Engineer: The target is an AraC-like ligand binding domain-containing protein from Mucilaginibacter: MNTLTPFNMTELLHNDHYKIATIELAAGTNMPRHFSDCEGFLIVEKGSALLIYPGQTFELSSGSNLSIPPNEHHLIKVIEDFKAYLVLGNKSSVTFPNLS

The starting binder is a nanobody, numbered sequentially: QVQLQESGGGLVQPGGSLRLSCAASGSISGMNILGWYRQDPGKGRELVALIVKGLGNKYAGSVKGRFTISRDNAKNTVYLEMSSLKPEDTAVYYCNAFLVPSEYGDEDFWGQGTQVTVSS

The two are predicted to dock like this:
Amino acid sequence: MNTLTPFNMTELLHNDHYKIATIELAAGTNMPRHFSDCEGFLIVEKGSALLIYPGQTFELSSGSNLSIPPNEHHLIKVIEDFKAYLVLGNKSSVTFPNLS
Amino acid sequence: QVQLQESGGGLVQPGGSLRLSCAASGSISGMNILGWYRQDPGKGRELVALIVKGLGNKYAGSVKGRFTISRDNAKNTVYLEMSSLKPEDTAVYYCNAFLVPSEYGDEDFWGQGTQVTVSS
Repeated sequence: MNTLTPFNMTELLHNDHYKIATIELAAGTNMPRHFSDCEGFLIVEKGSALLIYPGQTFELSSGSNLSIPPNEHHLIKVIEDFKAYLVLGNKSSVTFPNLS
Repeated sequence: QVQLQESGGGLVQPGGSLRLSCAASGSISGMNILGWYRQDPGKGRELVALIVKGLGNKYAGSVKGRFTISRDNAKNTVYLEMSSLKPEDTAVYYCNAFLVPSEYGDEDFWGQGTQVTVSS
């Protein structure tokens, strides 16, 4: 886990099987390049953003939901004030290679 | 190492038009995102328009229908066509190119900016 995060992330639930966090990002900001060692599931509550992989970019908006493959580097570039939920395995870790 | 240079800014009356150009020192065809941002003194940069690889063009709500972003890969140039300009469009406009090439070294290239002033 990196010691610095440029976004607001709050853990809602953590049990023996999974954890759920909220992610809140202001328009014009980014979630820096990162990856997880486990598959994650992202559910967008509001706003809009771009989920950017080296070879492909996906548009995110309210109601979007999708699987985040493990070990694939990506970033999120926020267009409109963004809030989402992220479901991860309870022992998952997220790496920000450009912040360490 | 891509260098970006904006041009085409200036003073214009409300309702007028301008075309901004952004010349790149190298190829822009591989960039994940090409874009224009703007900034008032003392404020953060605000997104204006993007060309997103694989998705097309995106615009801030405040400029939709009035601004058009485009590019010419042969000339390594990005354009912003601005019409129906308003005083609130007054800002320094910055060209941006963003590349996510590999697991290391995301590249975020910025120009020096060009001033657009909309006033009567």

How does it sit?

Analyst: It lies across target strands and loops. In CDR1, Asn32 hydrogen-bonds to target Pro54's backbone and Ile33 rests against Ile52 and Lys77. Framework Leu47 meets target Ile79. CDR2's Val52 and Leu55 cover target Thr57, while Lys58 pairs with Glu59. CDR3 reaches target Leu75, Pro54, Arg33 and Asn98. Every structure here, and every gain, loss or tie, is computed rather than measured.

Engineer: What verdict would you give K58N in the first trial?

Analyst: Unfavourable; predicted binding goes down. Neutral, shorter asparagine cannot replace the salt bridge to target Glu59. No reliable pose emerges, so blaming that lost pairing is an inference.

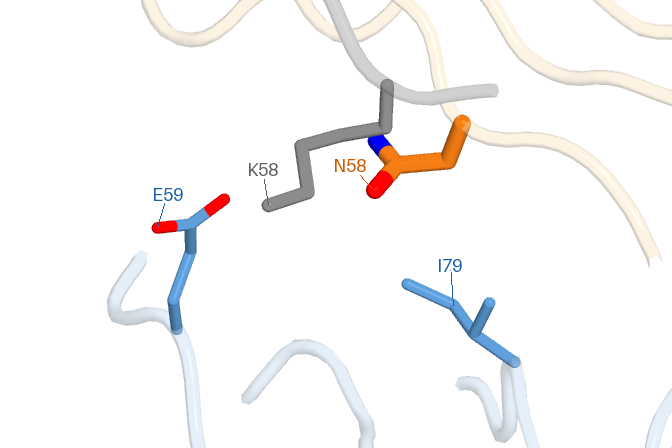
K58N near target Glu59 and Ile79, with the old side chain gray, the new one orange and target residues blue. Throughout, dashed lines are the polar contacts of just the one model drawn; a bond that most other predictions lack is treated as absent in the text.

Engineer: Thinking about I33F+K58H. Worth it?

Analyst: Probably not; binding is predicted to fall. Phenylalanine may crowd target Ile52 and Lys77, and mostly uncharged histidine is a poor partner for Glu59. With the pose uncertain, either could be responsible.

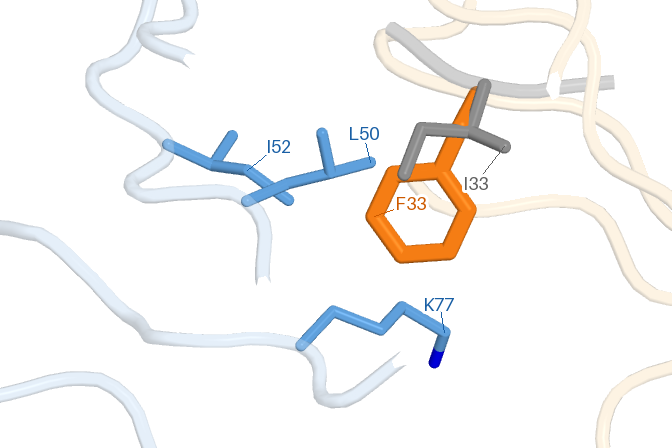
I33F near target Leu50, Ile52 and Lys77.

Engineer: Does E103Y improve binding, or is it a liability?

Analyst: Neither; it's predicted to be neutral. This CDR3 position hydrogen-bonds to target Arg33 through its backbone, which tyrosine does just as glutamate did. Binder Val100 also reaches target Ile52, without evident benefit.

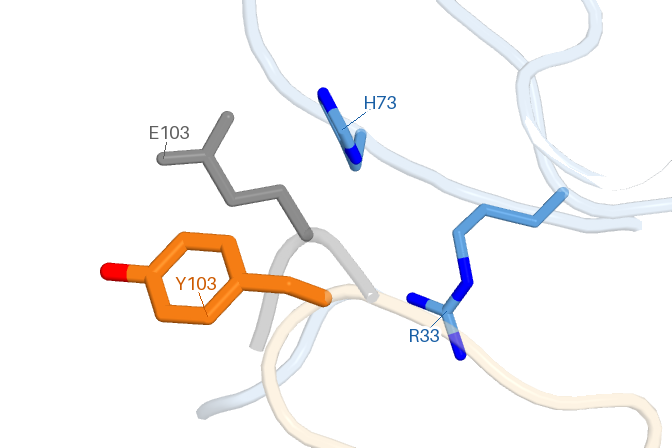
E103Y near target Arg33 and His73.

Engineer: Your verdict on K53A+S102A?

Analyst: Neutral; computed binding is flat. CDR2 position 53 only grazes target Thr57 either way, and CDR3's Ala102 brushes Arg33 and Pro54 where serine had no lasting contact. Neither original side chain seems to contribute much.

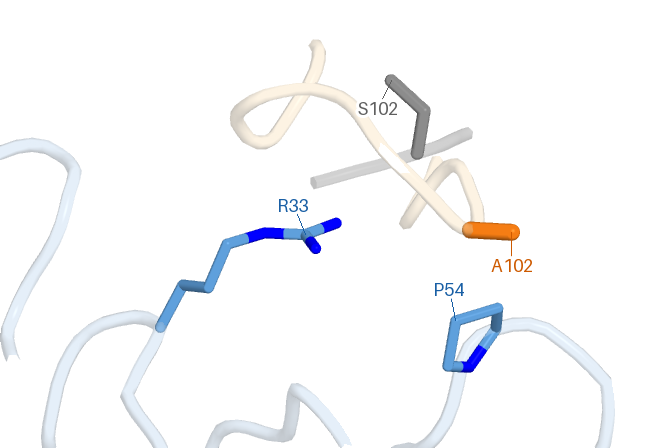
S102A near target Arg33 and Pro54.

Engineer: Is L55N worth it?

Analyst: Not for binding; no change is expected. Leucine's packing against target Thr57 gives way to a glancing contact with Glu59. CDR3 loses some packing too, but Tyr104's backbone bonds to target Asn98 and Asp108 pairs with Lys77, perhaps compensating.

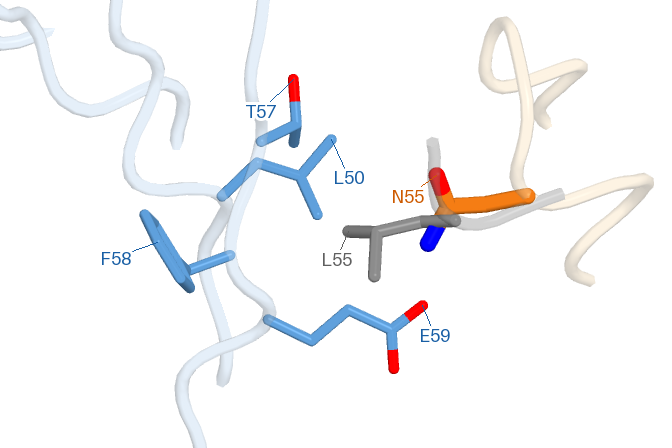
L55N near target Leu50, Thr57, Phe58 and Glu59.

Engineer: Does S102I+Y104R help or hurt?

Analyst: Neither, by prediction. Ile102 settles against target Pro54, and Arg104 makes a backbone hydrogen bond to Arg33, which tyrosine only skimmed. Binder Asp106 stops packing against that arginine, so the changes may cancel.

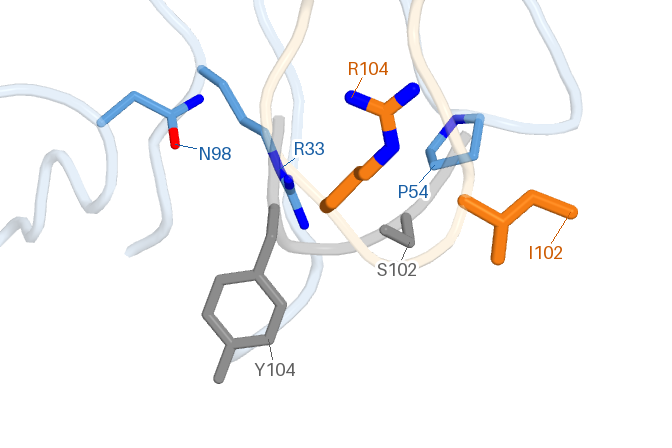
Y104R and S102I near target Arg33, Pro54 and Asn98.

Engineer: How would you judge E103Q+D106Q?

Analyst: Neutral; predicted binding holds level. Gln103 loses the backbone bond to target Arg33, and Gln106 gives up aspartate's salt bridge there and its hydrogen bond to Asn98. Binder Asp108 pairs with target Lys77, possibly offsetting those losses.

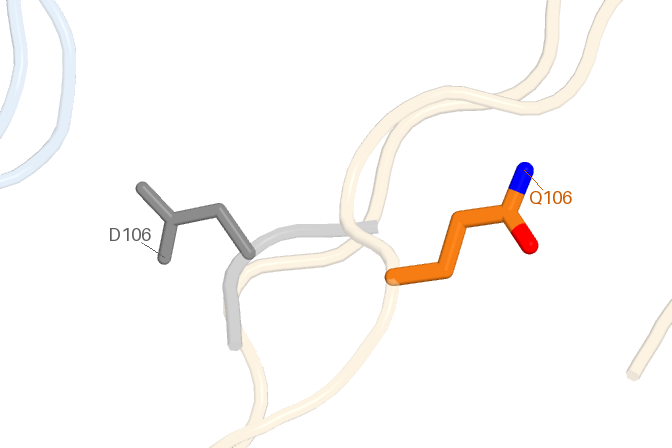
D106Q, with the old binder laid onto the new pose and no target residue close enough to draw.

Engineer: Is L50F+V100K worth making?

Analyst: Not for binding; it's expected to stay about the same. In CDR2, the larger Phe50 reaches target Leu50 and Lys77. Lys100 keeps valine's contact with target Pro54, and neighbouring Pro101 gains packing. Why that brings no benefit is unclear. The starting design remains the best design so far.

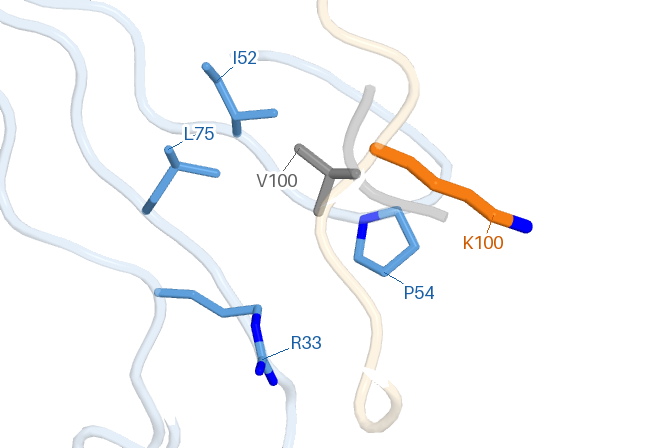
V100K near target Arg33, Ile52, Pro54 and Leu75.

Engineer: Is E103P an improvement or a liability?

Analyst: It improves predicted binding. Proline keeps the backbone hydrogen bond to target Arg33, adds one to His73 and lies against Pro54. Its ring restricts the backbone, which may hold CDR3 in a suitable shape. Binder Asp106 trades its Arg33 packing and Asn98 bond for contact with target Leu75. E103P is carried forward in the best design so far.

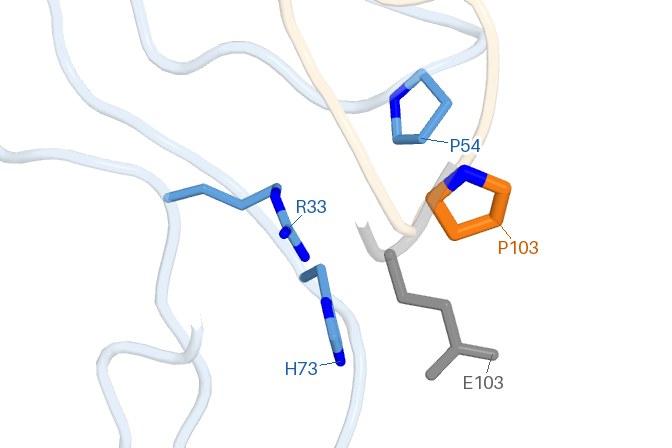
E103P near target Arg33, Pro54 and His73.

Engineer: What's the verdict on L50N?

Analyst: Unfavourable; modelled binding goes down. The binder's leucine only brushes target Leu50, yet with asparagine the pose shifts, Val100 leaves target Pro54 and Pro103 loses its His73 bond. A hydrophobic residue here may help seat the binder.

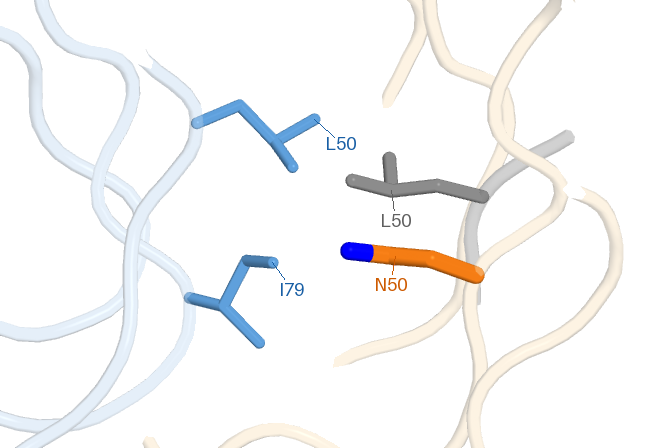
L50N near target Leu50 and Ile79.

Engineer: Thinking about I33L+D106E. Worth it?

Analyst: Probably not; a fall in binding is predicted. Leu33 spreads from target Lys77 onto Leu50 and Ile52, while the longer Glu106 loosens aspartate's packing against Leu75. The broader contact doesn't pay off, though neither mutation can be blamed alone.

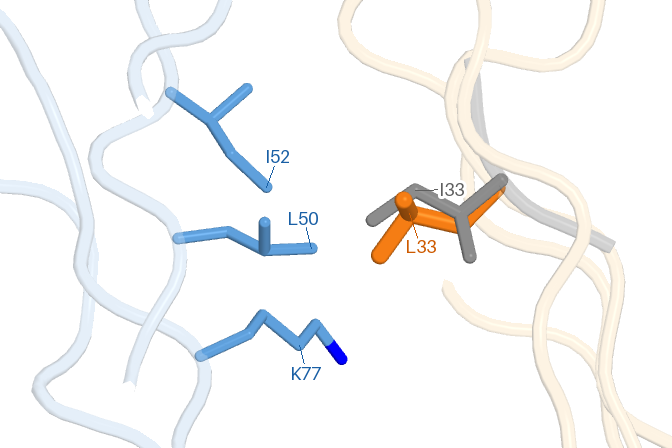
I33L near target Leu50, Ile52 and Lys77.

Engineer: Does F98W+P103I improve binding, or is it a liability?

Analyst: It's a large predicted liability. Phe98 sat against target Ile52, Leu75 and Lys77, where tryptophan may be too bulky, and isoleucine removes proline's backbone restraint. Both explanations are tentative, since there is no dependable pose.

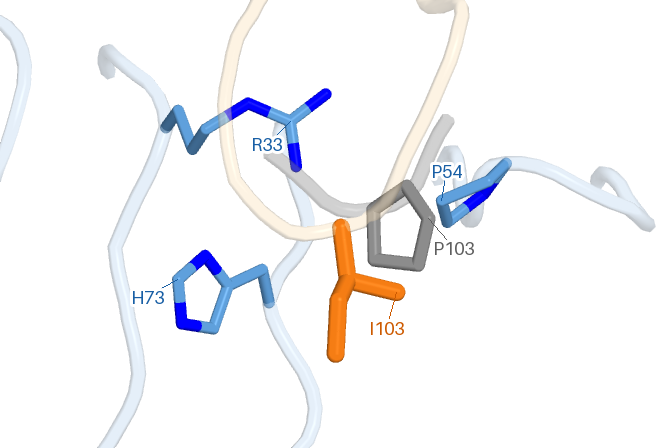
P103I near target Arg33, Pro54 and His73.

Engineer: What verdict would you give S102Y+D106Q?

Analyst: Unfavourable; computed binding drops. Tyr102 gains packing against target Pro54 while binder Pro103 loses it. Gln106 leaves target Leu75 for Pro32 and the Arg33 backbone, and binder Tyr104 loses its Arg33 bond. The new contacts may displace more useful ones.

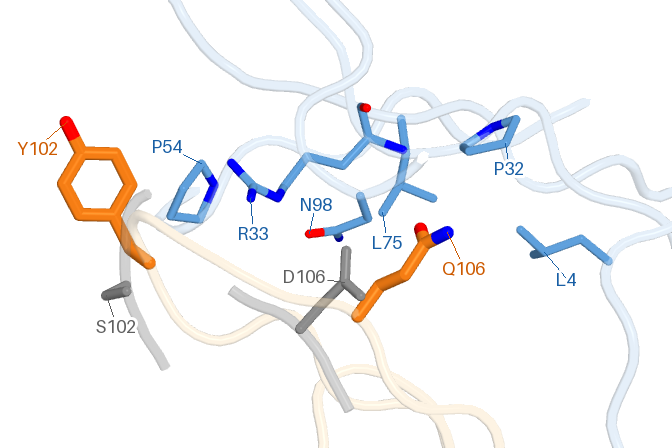
D106Q and S102Y near target Leu4, Pro32, Arg33, Pro54, Leu75 and Asn98.

Engineer: Would G105D+D108E be worth it?

Analyst: Probably, yes. A gain in binding is predicted. Asp105 only grazes target Arg33, as glycine did, Glu108 keeps the salt bridge to Lys77, and binder Pro103 loses its Arg33 bond, so the contacts don't explain the gain. Extra negative charge near arginine, or glutamate's longer reach, might help. Both mutations join the best design so far.

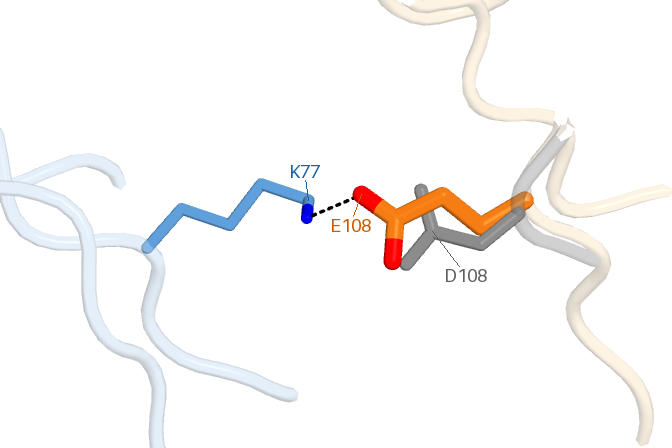
D108E near target Lys77.

Engineer: Does I33H+Y104N help or hurt?

Analyst: It hurts predicted binding. His33 hydrogen-bonds to target Lys77 but loses isoleucine's contact with Ile52. Asn104 retains tyrosine's contacts with target Arg33 and His73 and adds a hydrogen bond to the latter. Those polar gains may not repay the loss of hydrophobic surface.

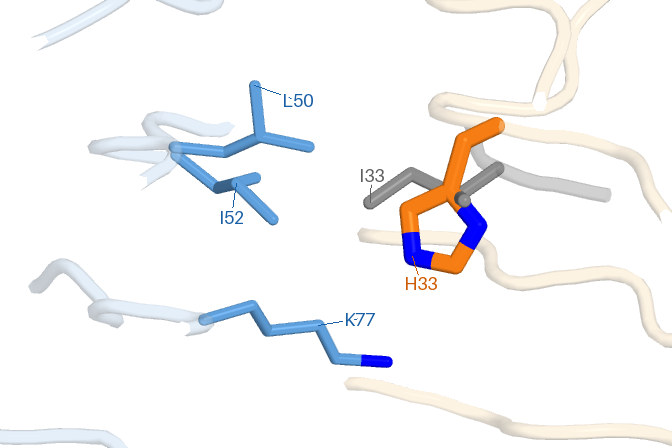
I33H near target Leu50, Ile52 and Lys77.

Engineer: Your verdict on D106E+E108D?

Analyst: Neutral; predicted binding is flat. Glu106 keeps the salt bridge to target Arg33 and the Leu75 contact, adding packing against Arg33 and a hydrogen bond to Asn98. The shorter Asp108 loses Lys77. The effects may balance, and neither mutation is kept.

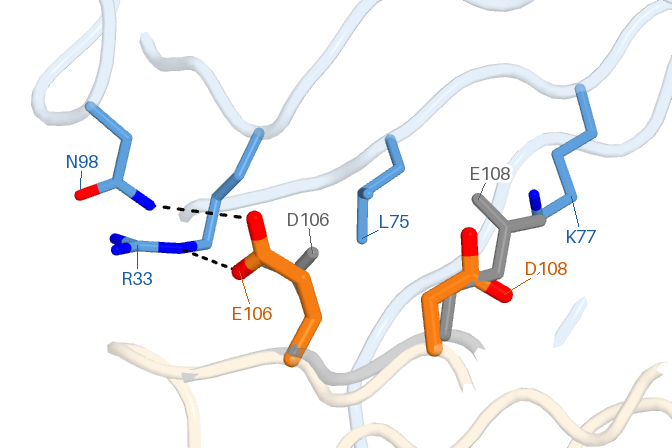
D106E and E108D near target Arg33, Leu75, Lys77 and Asn98.

Engineer: Thinking about L50V+D106F. Worth it?

Analyst: Probably not; binding is predicted to fall sharply. The smaller Val50 loses leucine's light contact with target Leu50 and Ile79. Phe106 rests against target Asn30 and Leu75 but cannot form the Arg33 salt bridge. Both losses could contribute.

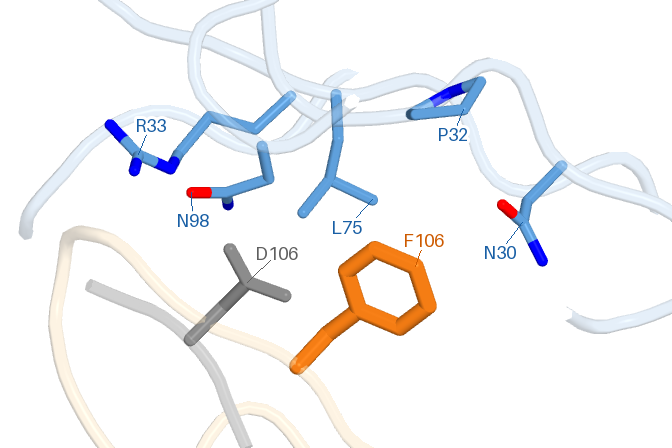
D106F near target Asn30, Pro32, Arg33, Leu75 and Asn98.

Engineer: Is K53R+F98L an improvement or a liability?

Analyst: It improves modelled binding. Where lysine skimmed target Thr57, Arg53 hydrogen-bonds to the Pro54 backbone, as binder Asn32 does again. Leu98 gives up phenylalanine's packing against target Leu75 and Lys77, while binder Val100 moves onto Leu75. The smaller residue may let the loops settle, but the credit can't be divided. Both enter the best design so far.

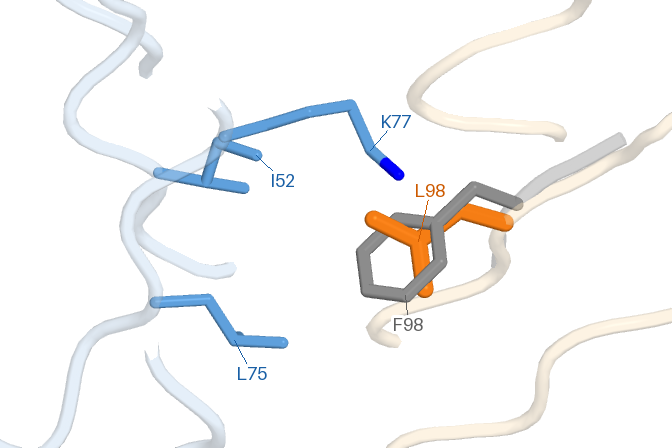
F98L near target Ile52, Leu75 and Lys77.

Engineer: What verdict would you give L55P?

Analyst: Unfavourable; predicted binding goes down. Proline keeps leucine's contact with target Thr57 but loses Glu59, and binder Lys58 comes off target Ile79. Since asparagine was tolerated here earlier, proline's constraint on the CDR2 backbone is a plausible cause.

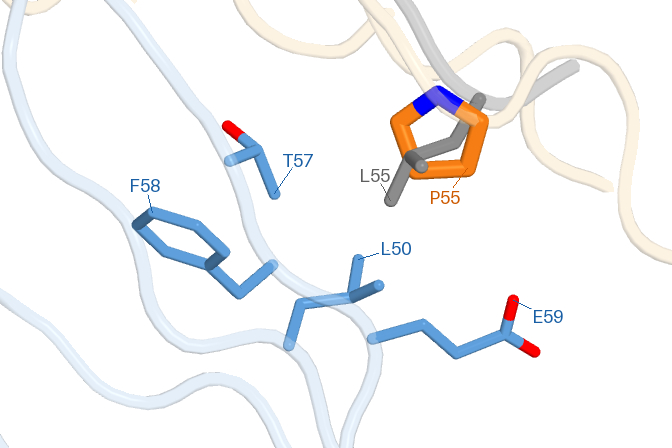
L55P near target Leu50, Thr57, Phe58 and Glu59.

Engineer: Which design is best overall?

Analyst: The one carrying K53R+F98L+E103P+G105D+D108E. It is predicted to bind far better than the start, with moderate confidence in the modelled interface.

Its sequence is: QVQLQESGGGLVQPGGSLRLSCAASGSISGMNILGWYRQDPGKGRELVALIVRGLGNKYAGSVKGRFTISRDNAKNTVYLEMSSLKPEDTAVYYCNALLVPSPYDDEEFWGQGTQVTVSS

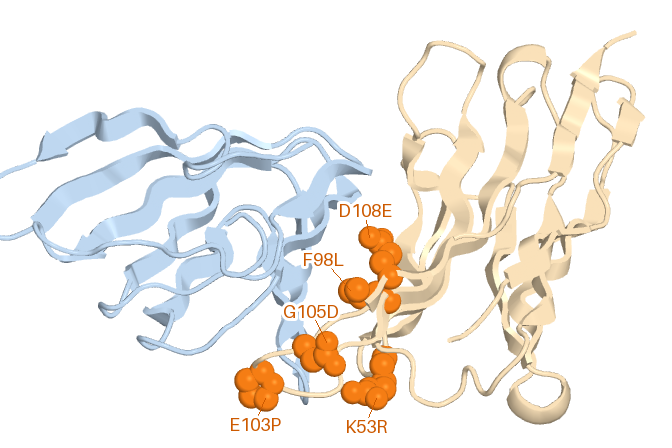
The whole final complex, with the target pale blue, the binder pale orange and side chains that differ from the start as orange spheres.

Engineer: So what does this target want from a binder?

Analyst: The predictions favor hydrophobic contact with its strands, supported by complementary charges. Binder Ile33, Leu47, Val52, Leu55 and Val100 cover target Ile52, Ile79, Leu50, Thr57 and Leu75. Binder Lys58 pairs with target Glu59, Asp106 with Arg33, and Glu108 with Lys77, which framework Tyr37 also hydrogen-bonds. The acids allow some latitude, since designs losing either pairing sometimes hold level.

At the target's loops, they favor hydrogen-bond donors for the Pro54 backbone, here Asn32 and Arg53, and a restrained CDR3 whose backbone meets His73 and Arg33 through Pro103 and Tyr104. Proline at 103 is the clearest individual gain; the other retained mutations come in pairs.

Avoid removing the positive charge at binder position 58, putting asparagine at 50 or placing proline at 55. On weaker evidence from paired mutations, avoid replacing Ile33, shrinking Leu50, or putting tryptophan at 98 or phenylalanine at 106. Added contacts alone often bring no predicted gain.